# Recognizing a site of aromatic rings and mixed charge on RlpA

The site considered here, on the endolytic peptidoglycan transglycosylase RlpA from Pseudomonadota, combines aromatic and aliphatic side chains with arginines and aspartates in close succession. A binder must cover the nonpolar surface while finding partners for the charges it buries, and a group that attracts one residue may repel its neighbour. The binder is a helical miniprotein of 94 residues. Structures and binding outcomes alike are evaluated in silico, not measured.

Target sequence: MSGRRRFLWILLAAPLLAGGCASSPHQADAPVVIASWYGPGFHGRRTASGERFDMNAMTAAHRTLPFGTRVRVRSLETGREVVVRINDRGPARRDRAIDLSRAAARALGMERQGLARVQIWPE

Starting binder: ESDNGRPFTREDLEDVLETARRFLEEAERKDAEGSPVNAVFIPTDFAYKPIWQGLRKARRAGSPHAEALARALRALEPVHDELMRRALEELDAQ

Backbone model:
């Protein structure tokens, strides 16, 4: 199984890196959660909704919100807000609430950071 | 057409792992250059998602290749977790 040699490469890199549904009116005190964004390799692939992922569209993945839901996202770091449409499922990791398209990440001002502390409101 | 029920082949496995490898090589290069932690985190995260999506597909298909993807994901998790923690700390420092 050649995959084991490839994964030794991964393990050697590790030490360097040094023995719900909200239905309420929008609220300034919504929980702070973590957003990330997709990678460039997903453009054109089908999302869980069946729609093809377009990195230039204002879309996002969320684990439970219905597809088509519009969600307002506000960055605590930049103060910017965007509205995205949910068209995919994820992120799998519990420490993140939403994965944004590249376009949404750029508009929110978090593209180069890779992560943002955000508040989100379904509209 | 839906992806549900489609077989998950050895070729699919190899494609996922090669995609992840390319991004992890980028992460290693960024780290070797002394780039900020977020620049190392981003390609690491870009490798994580294809492995995770592949694992979901492999499990739904009942594929024996799910095991290799699960191992890859477990191997990546500590590095990913540490980089994410540090990247968030850098956000707080701005």
């Amino acid at each position: 199984m050649s995959g084991r040699r490839r994964f030794l490469w991964i393990l050697l890199a590790a030490p360097l890196l040094a023995g719900g549904c909200a239905s309420s009116p929008h609220q300034a005190d919504a929980p702070v959660v973590i957003a990330s964004w997709y990678g460039p390799g997903f453009h054109g692939r089908r999302t869980a909704s069946g729609e093809r992922f377009d990195m230039n569209a204002m879309t996002a993945a969320h684990r439970t919100l219905p597809f088509g839901t519009r969600v307002r996202v506000r960055s605590l770091e930049t103060g910017r807000e965007v509205v995205v449409r949910i068209n995919d499922r994820g992120p799998a990791r519990r420490d993140r609430a939403i994965d944004l398209s590249r376009a949404a990440a750029r508009a929110l001002g978090m593209e180069r950071q890779g992560l943002a502390r955000v508040q989100i409101w379904p509209e | 057409e839906s992806d549900n029920g489609r077989p998950f082949t050895r070729e699919d496995l190899e494609d996922v792992l090669e995609t992840a490898r390319r991004f992890l090589e980028e992460a290693e290069r960024k780290d070797a250059e002394g780039s900020p932690v977020n620049a190392v985190f981003i390609p690491t995260d870009f490798a994580y998602k294809p492995i995770w999506q592949g694992l979901r597909k492999a499990r739904r298909a009942g594929s024996p290749h799910a095991e290799a993807l699960a191992r890859a994901l477990r191997a990546l998790e500590p590095v990913h977790d540490e980089l994410m923690r540090r990247a968030l700390e850098e956000l707080d420092a701005q």

The binder's second helix lies across the target's aromatic patch of Trp37, Tyr38 and Phe42. Its third helix runs past the target's charged cluster of Arg93, Asp95 and Arg96 toward Leu115. Each step makes one or more replacements in the working design, the best so far, and is compared with it.

## The charged cluster and the third helix

Binding after the first step, E28D, D45R, D81E and M84E, is predicted to be weaker. Binder Arg45 trades a salt bridge with target Arg96 for one with Asp99 and a hydrogen bond to Ser36. Binder Glu81 keeps the pairing with target Arg93, and position 28 stays out of contact. Binder Glu84 pairs with target Arg93 and Arg96, but sits near the negative Asp95 and gives up methionine's contact with Leu115. The new salt bridges apparently fail to repay what is lost, though no single cause is isolated.

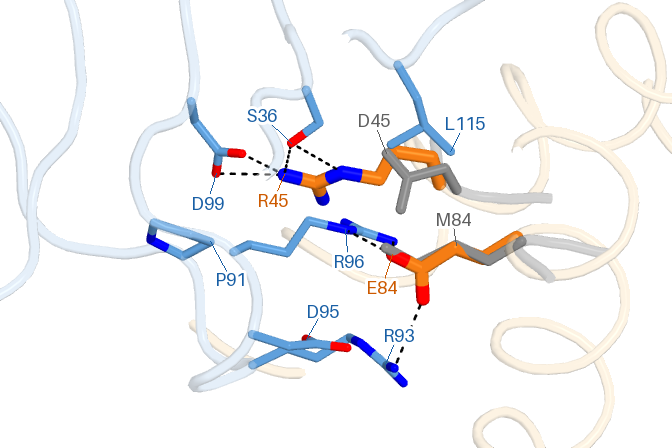
M84E and D45R near target Ser36, Arg93, Asp95, Arg96 and Asp99, with old side chains gray, new ones orange and target residues blue. Dashes in these pictures mark polar contacts in a single prediction; the text counts only contacts that most of the models share.

If the binder takes on A72V, its engagement with the target will likely be preserved. Neither alanine nor valine makes lasting contact from this third-helix position, so the added bulk has nothing to cover. The starting sequence remains the working design.

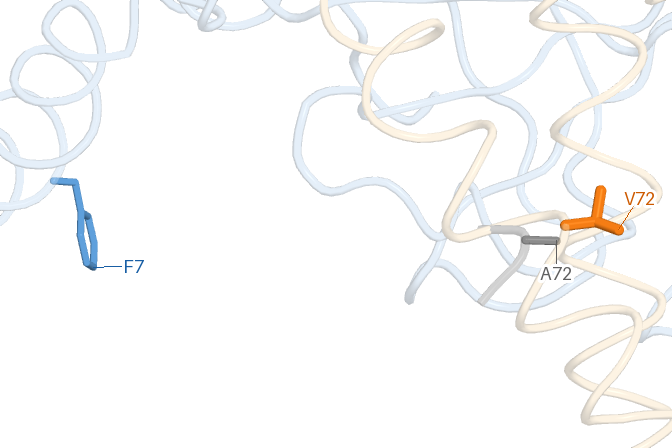
A72V, shown with target Phe7.

The variant with L13V, H65G, A72I and M84Q is predicted to be about as able to bind. Only position 84 touches the target. Glutamine there hydrogen-bonds to target Arg93, Asp95 and Arg96 and still reaches Leu115. A neutral amide both donates and accepts hydrogen bonds, which plausibly suits a cluster of mixed charge, but the set offers no advantage and is not kept.

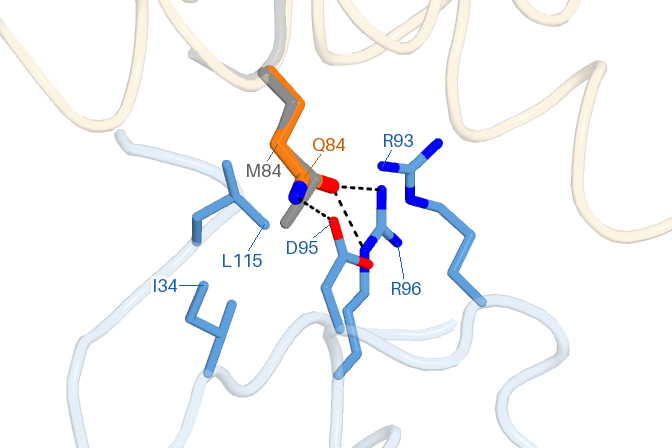
M84Q among target Arg93, Asp95, Arg96 and Leu115.

## The aromatic patch and the margins

Carrying D45E, F46V, E77D and L83F, the binder is impaired in predicted binding relative to the working design. Binder Phe46 spans target Trp37, Tyr38, Gly39 and Pro40, whereas the short valine meets only Phe42. Binder Glu45 still pairs with target Arg96 but brings its charge near Asp99. Binder Asp77 gains a salt bridge to target Arg93, and position 83 remains clear of the interface. Poorer coverage of the patch and repulsion between acids may both contribute.

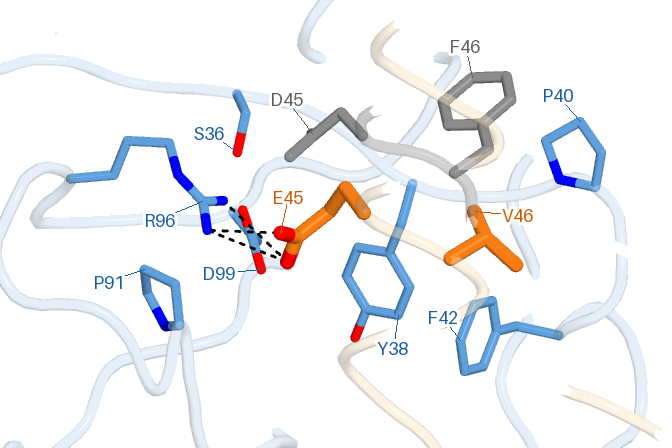
F46V and D45E near target Tyr38, Pro40, Phe42, Arg96 and Asp99.

Binding after A87P is expected to be weaker. Alanine and proline both merely graze target Leu115, so the contacts do not explain the loss. Proline lacks the amide hydrogen needed within a helix and may distort the binder's third helix, which bears the contact residues Met84, Leu88 and Leu91.

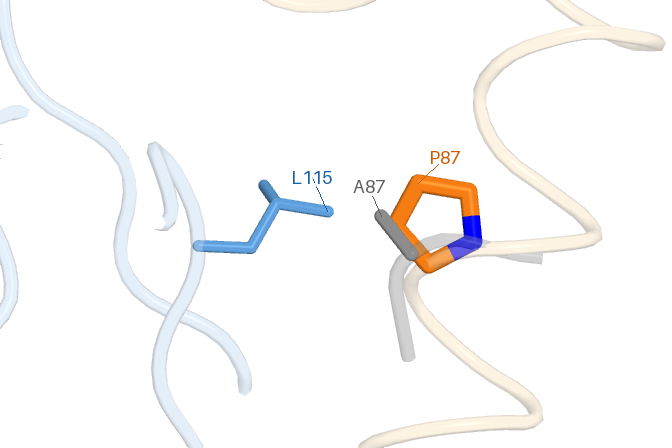
A87P beside target Leu115.

With V79I, engagement will likely be preserved. Neither side chain at this third-helix position rests against the target. The binder settles differently, bringing its Glu1 to target Ala48 and its Ile42 to target Arg112, without predicted benefit.

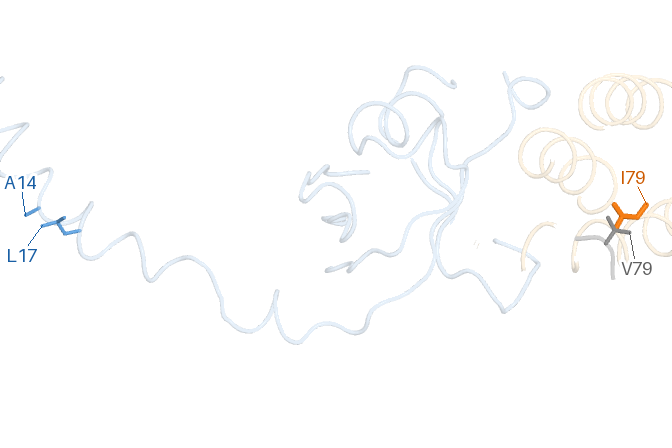
V79I, shown with target Ala14 and Leu17.

The N38E variant is predicted to be about as able to bind as the working design. In the binder's second helix, glutamate lies against target Gln113 as asparagine does. The added charge finds no salt-bridge partner, and the position seems tolerant of it.

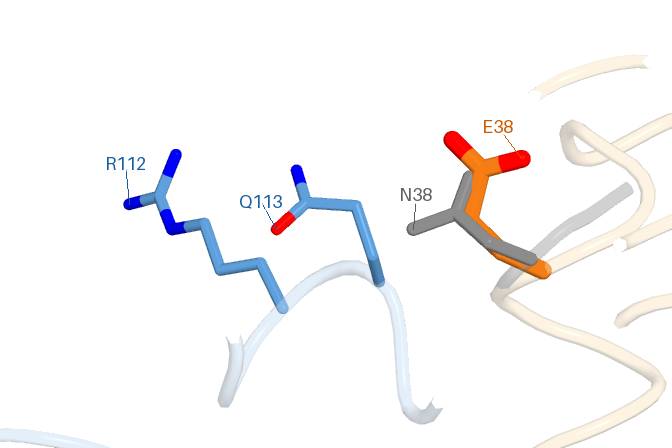
N38E near target Arg112 and Gln113.

Carrying A72L, the binder is essentially unchanged in modelled binding. Leucine, like valine and isoleucine before it, forms no persistent contact here. A hydrogen bond appears elsewhere, from binder Thr19 to target Arg45, with no evident gain.

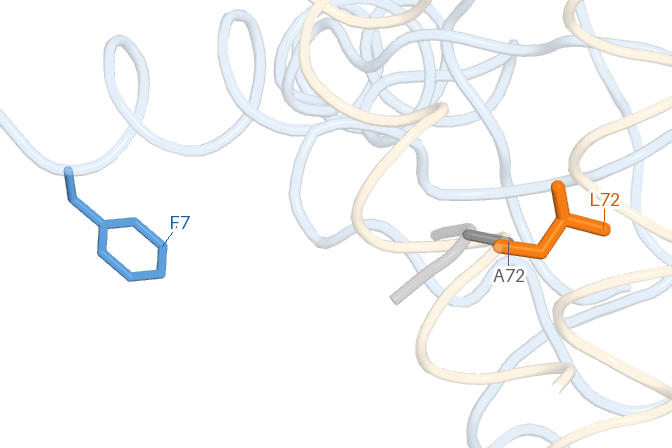
A72L, shown with target Phe7.

Binding after F46I, K49R, A72H and L88I is predicted to be far weaker. Of the target surface that binder Phe46 covers, isoleucine retains only Gly39. Binder Ile88 loses target Ile34 and only brushes Leu115, both of which leucine contacts. Binder Arg49 keeps lysine's contacts with target Tyr38, Phe42 and Asp99, but its positive charge comes near Arg96. Position 72 again touches nothing. Thinner packing in two separate regions may account for the large loss, although the replacements are not tested apart.

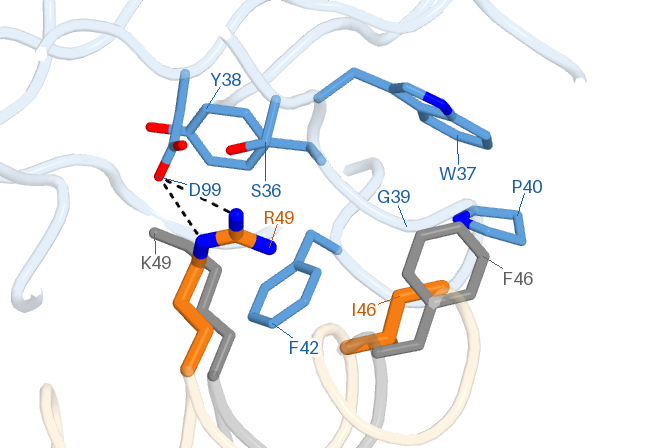
K49R and F46I near target Trp37, Tyr38, Gly39, Phe42 and Asp99.

## The Leu115 rim and the approach to Arg96

If the binder takes on L91D, its engagement will likely be impaired. Near the end of the third helix, binder Leu91 lies against target Glu77, Gln113 and Leu115. Aspartate keeps Gln113, loses Leu115 and places a negative charge by the target's Glu77. Since this replacement comes alone, lost nonpolar contact and repulsion at this position are a reasonable explanation.

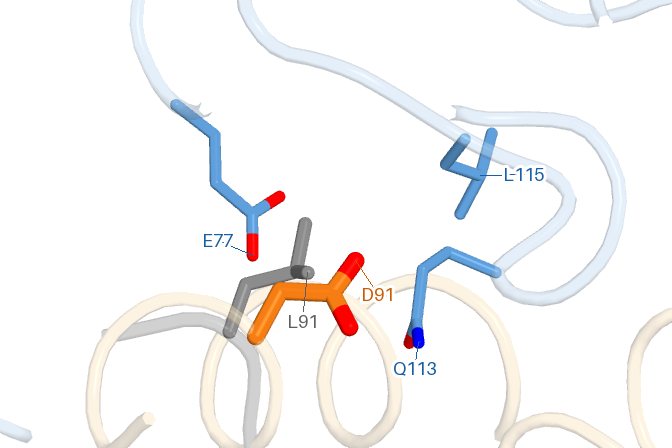
L91D near target Glu77, Gln113 and Leu115, with the old binder laid onto the new pose.

The D45N variant is predicted to be better able to bind the target. In the second helix, binder Asn45 forms a hydrogen bond with target Arg96 where aspartate forms a salt bridge. As the complex adjusts, binder Met84 reaches target Ile34 and binder Phe46 leaves Gly39. An amide costs less to strip of water than a carboxylate, and a neutral group may suit a position between the target's oppositely charged Arg96 and Asp99. That reading also fits the earlier arginine and glutamate variants. D45N enters the working design.

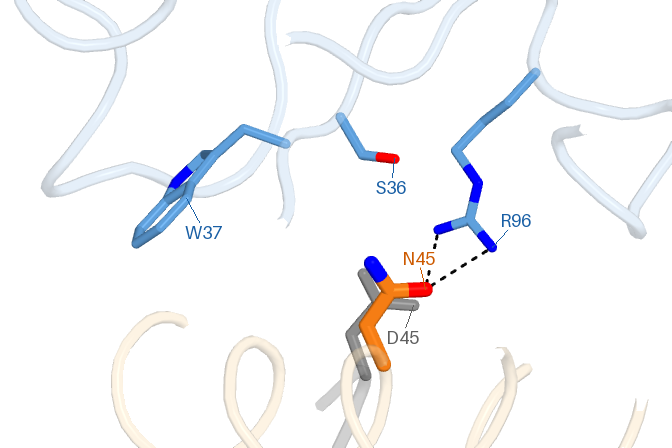
D45N near target Ser36, Trp37 and Arg96.

Carrying D15E, F46M, W52R and M84E, the binder is impaired in predicted binding relative to this new working design. Binder Glu15 touches target Arg45 without aspartate's salt bridge. Binder Arg52 keeps only target Ala92, where tryptophan also covers Arg89 and Gly90. Binder Met46 preserves phenylalanine's contacts. Binder Glu84 again pairs with the target's arginines beside Asp95, abandoning Ile34 and Leu115. The loss cannot be assigned among them.

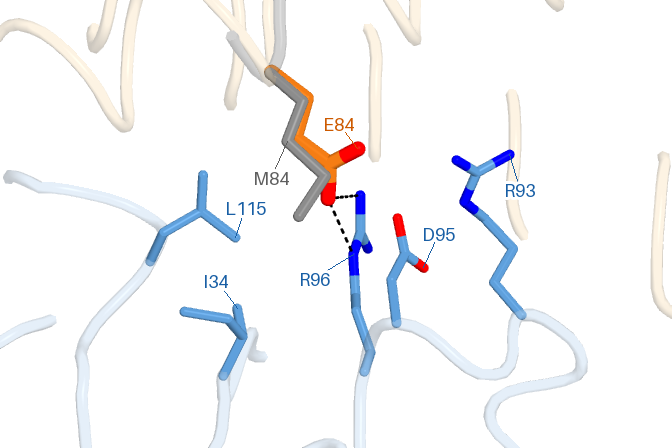
M84E near target Ile34, Arg93, Asp95, Arg96 and Leu115.

Binding after E1Q, I42L, P50V and L91H is expected to be weaker. Binder Leu42 and Val50 retain the contacts with target Gly114 and Phe42, respectively, and position 1 remains marginal. Binder His91 adds a hydrogen bond to target Glu77, while binder Asn38 leaves target Gln113 for the backbone of Arg112. These contacts give no clear reason for the decline.

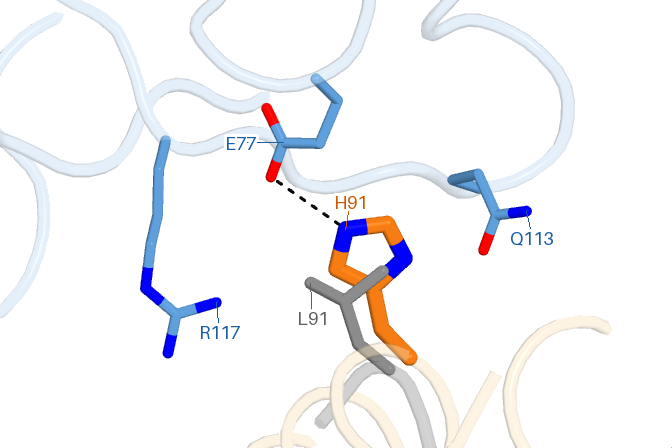
L91H near target Glu77, Gln113 and Arg117, with the old binder laid onto the new pose.

## The second helix and the outlying contacts

If the binder takes on N4Q, F46H, P50M and W52H, its engagement will likely be enhanced. Binder His46 keeps a ring against target Trp37 and Tyr38, exchanges Pro40 for Phe42, and hydrogen-bonds to the Trp37 backbone. Binder Met50 extends beyond proline's contact with target Phe42 to reach Arg45, and may also allow a more regular second helix. Binder His52 retains only target Ala92, and Gln4 makes no lasting contact. Elsewhere, binder Ser2 bonds to the backbone of target Ala48 and Gly50, and binder Phe23 meets target Phe42. Fuller enclosure of that ring is a plausible cause, but the credit belongs to the set, and all four replacements enter the working design.

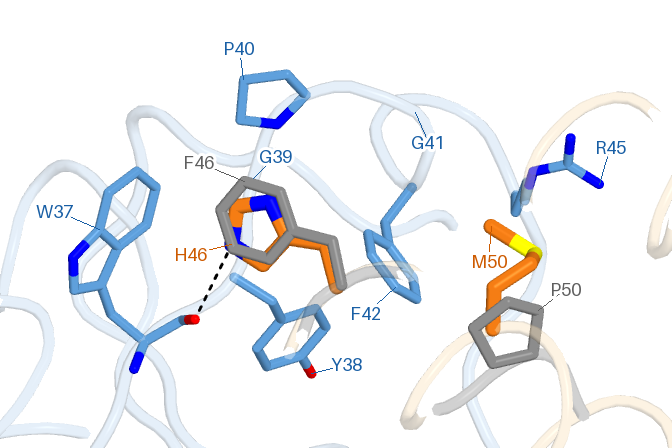
F46H and P50M near target Trp37, Tyr38, Phe42 and Arg45.

The variant with E1M, N38S, H46M and M84E is predicted to be about as able to bind. Binder Met1 loses glutamate's contacts with target Phe67 and Arg89, and binder Ser38 moves a backbone hydrogen bond from target Gln113 to Arg112. Binder Met46 covers the same aromatic residues as histidine without the hydrogen bond, suggesting that coverage matters more. Binder Glu84 makes its familiar trade of target Leu115 for salt bridges, so glutamate here need not lower predicted binding. The set is not kept.

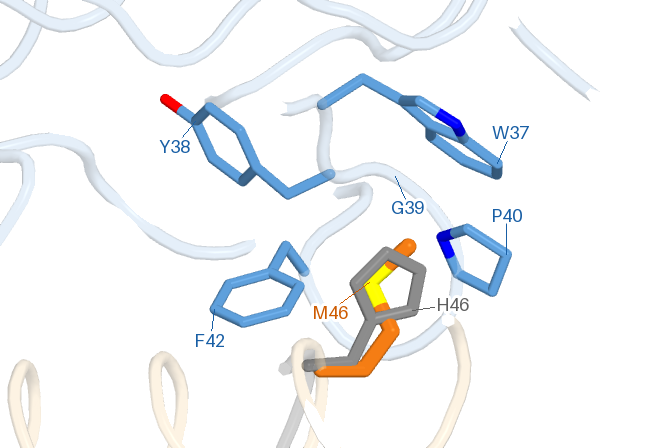
H46M near target Trp37, Tyr38 and Phe42.

Carrying S2P, the binder is about unchanged in modelled binding. Proline gives up serine's hydrogen bonds to the backbone of target Ala48 and Gly50, and only skims Ala48 and Ser49. These bonds from the binder's terminal loop therefore appear dispensable.

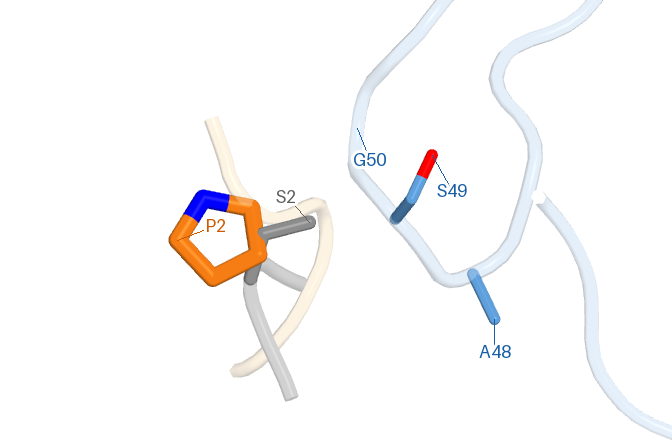
S2P near target Ala48, Ser49 and Gly50.

Binding after E77D is predicted to be about the same. Either acid at this position in the binder's third helix forms a salt bridge with target Arg93, whose flexible side chain presumably absorbs the difference in length. The working design keeps glutamate.

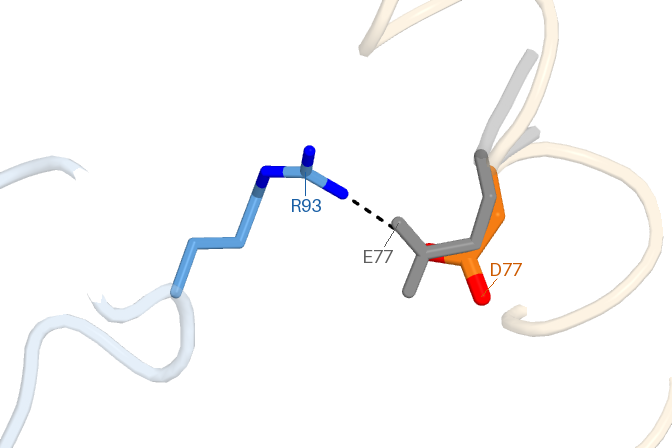
E77D beside target Arg93.

With F41R, Y48F, H52N and L91F, engagement will likely be impaired. Binder Arg41 still meets target Leu115 and adds a hydrogen bond to the Gly114 backbone, while Phe48 retains the contact with target Arg93. Binder Asn52 has only a glancing contact with target Ala92. Binder Phe91 leaves target Gln113 but reaches Leu115 and Arg117. Elsewhere, the binder's Asn38 and Ile42 lose packing and its His80 loses a hydrogen bond to target Arg93. The new contacts seem not to compensate, and no one replacement can be blamed.

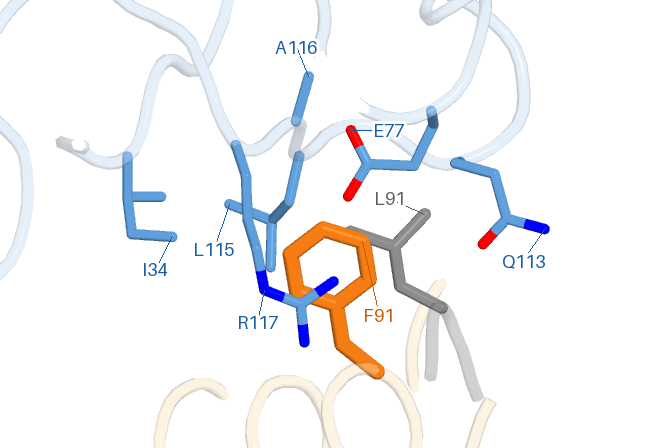
L91F among target Glu77, Gln113, Leu115, Ala116 and Arg117.

## The interface as a whole

The best design carries N4Q, D45N, F46H, P50M and W52H. Its predicted binding is far stronger than that of the start, and its interface is modelled with confidence.

Final binder: ESDQGRPFTREDLEDVLETARRFLEEAERKDAEGSPVNAVFIPTNHAYKMIHQGLRKARRAGSPHAEALARALRALEPVHDELMRRALEELDAQ

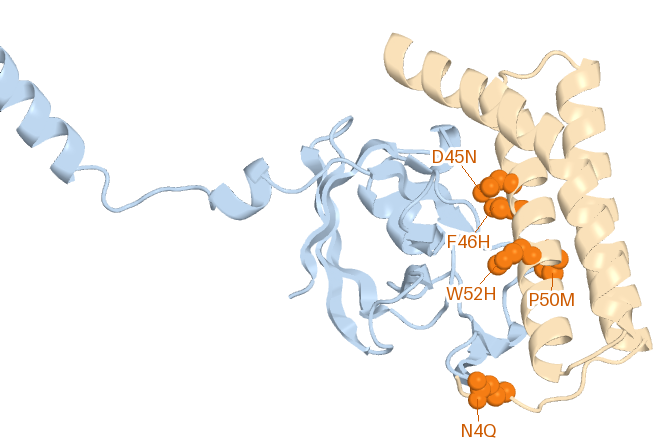
The final complex, with the target pale blue, the binder pale orange and the side chains that differ from the start as orange spheres.

At the target's aromatic patch, the predictions favor broad coverage. Binder position 46 suits histidine, and phenylalanine or methionine can also span the surface, whereas valine and isoleucine cover little and appear only in variants with weaker predicted binding. Binder Phe23, Met50 and Lys49 complete the enclosure of target Phe42, with the lysine also pairing with Asp99.

At the charged cluster, the predictions favor neutral asparagine at binder position 45, the one gain traced to a single replacement. Target Arg93 is served by binder His80, Asp81 and either acid at position 77. Methionine at binder position 84 links the cluster to target Leu115. Glutamine seems tolerated there, and no variant with glutamate shows a gain despite its salt bridges.

Around target Leu115 and Gln113, the predictions favor keeping the binder's nonpolar Phe41, Leu88 and Leu91. They argue against aspartate at binder position 91, which faces the target's Glu77, and against proline at position 87 within the third helix. Extra bulk at binder positions 72 and 79 offers no predicted return, so attention belongs with side chains that cover the target's nonpolar surface and meet its charges without adding repulsion.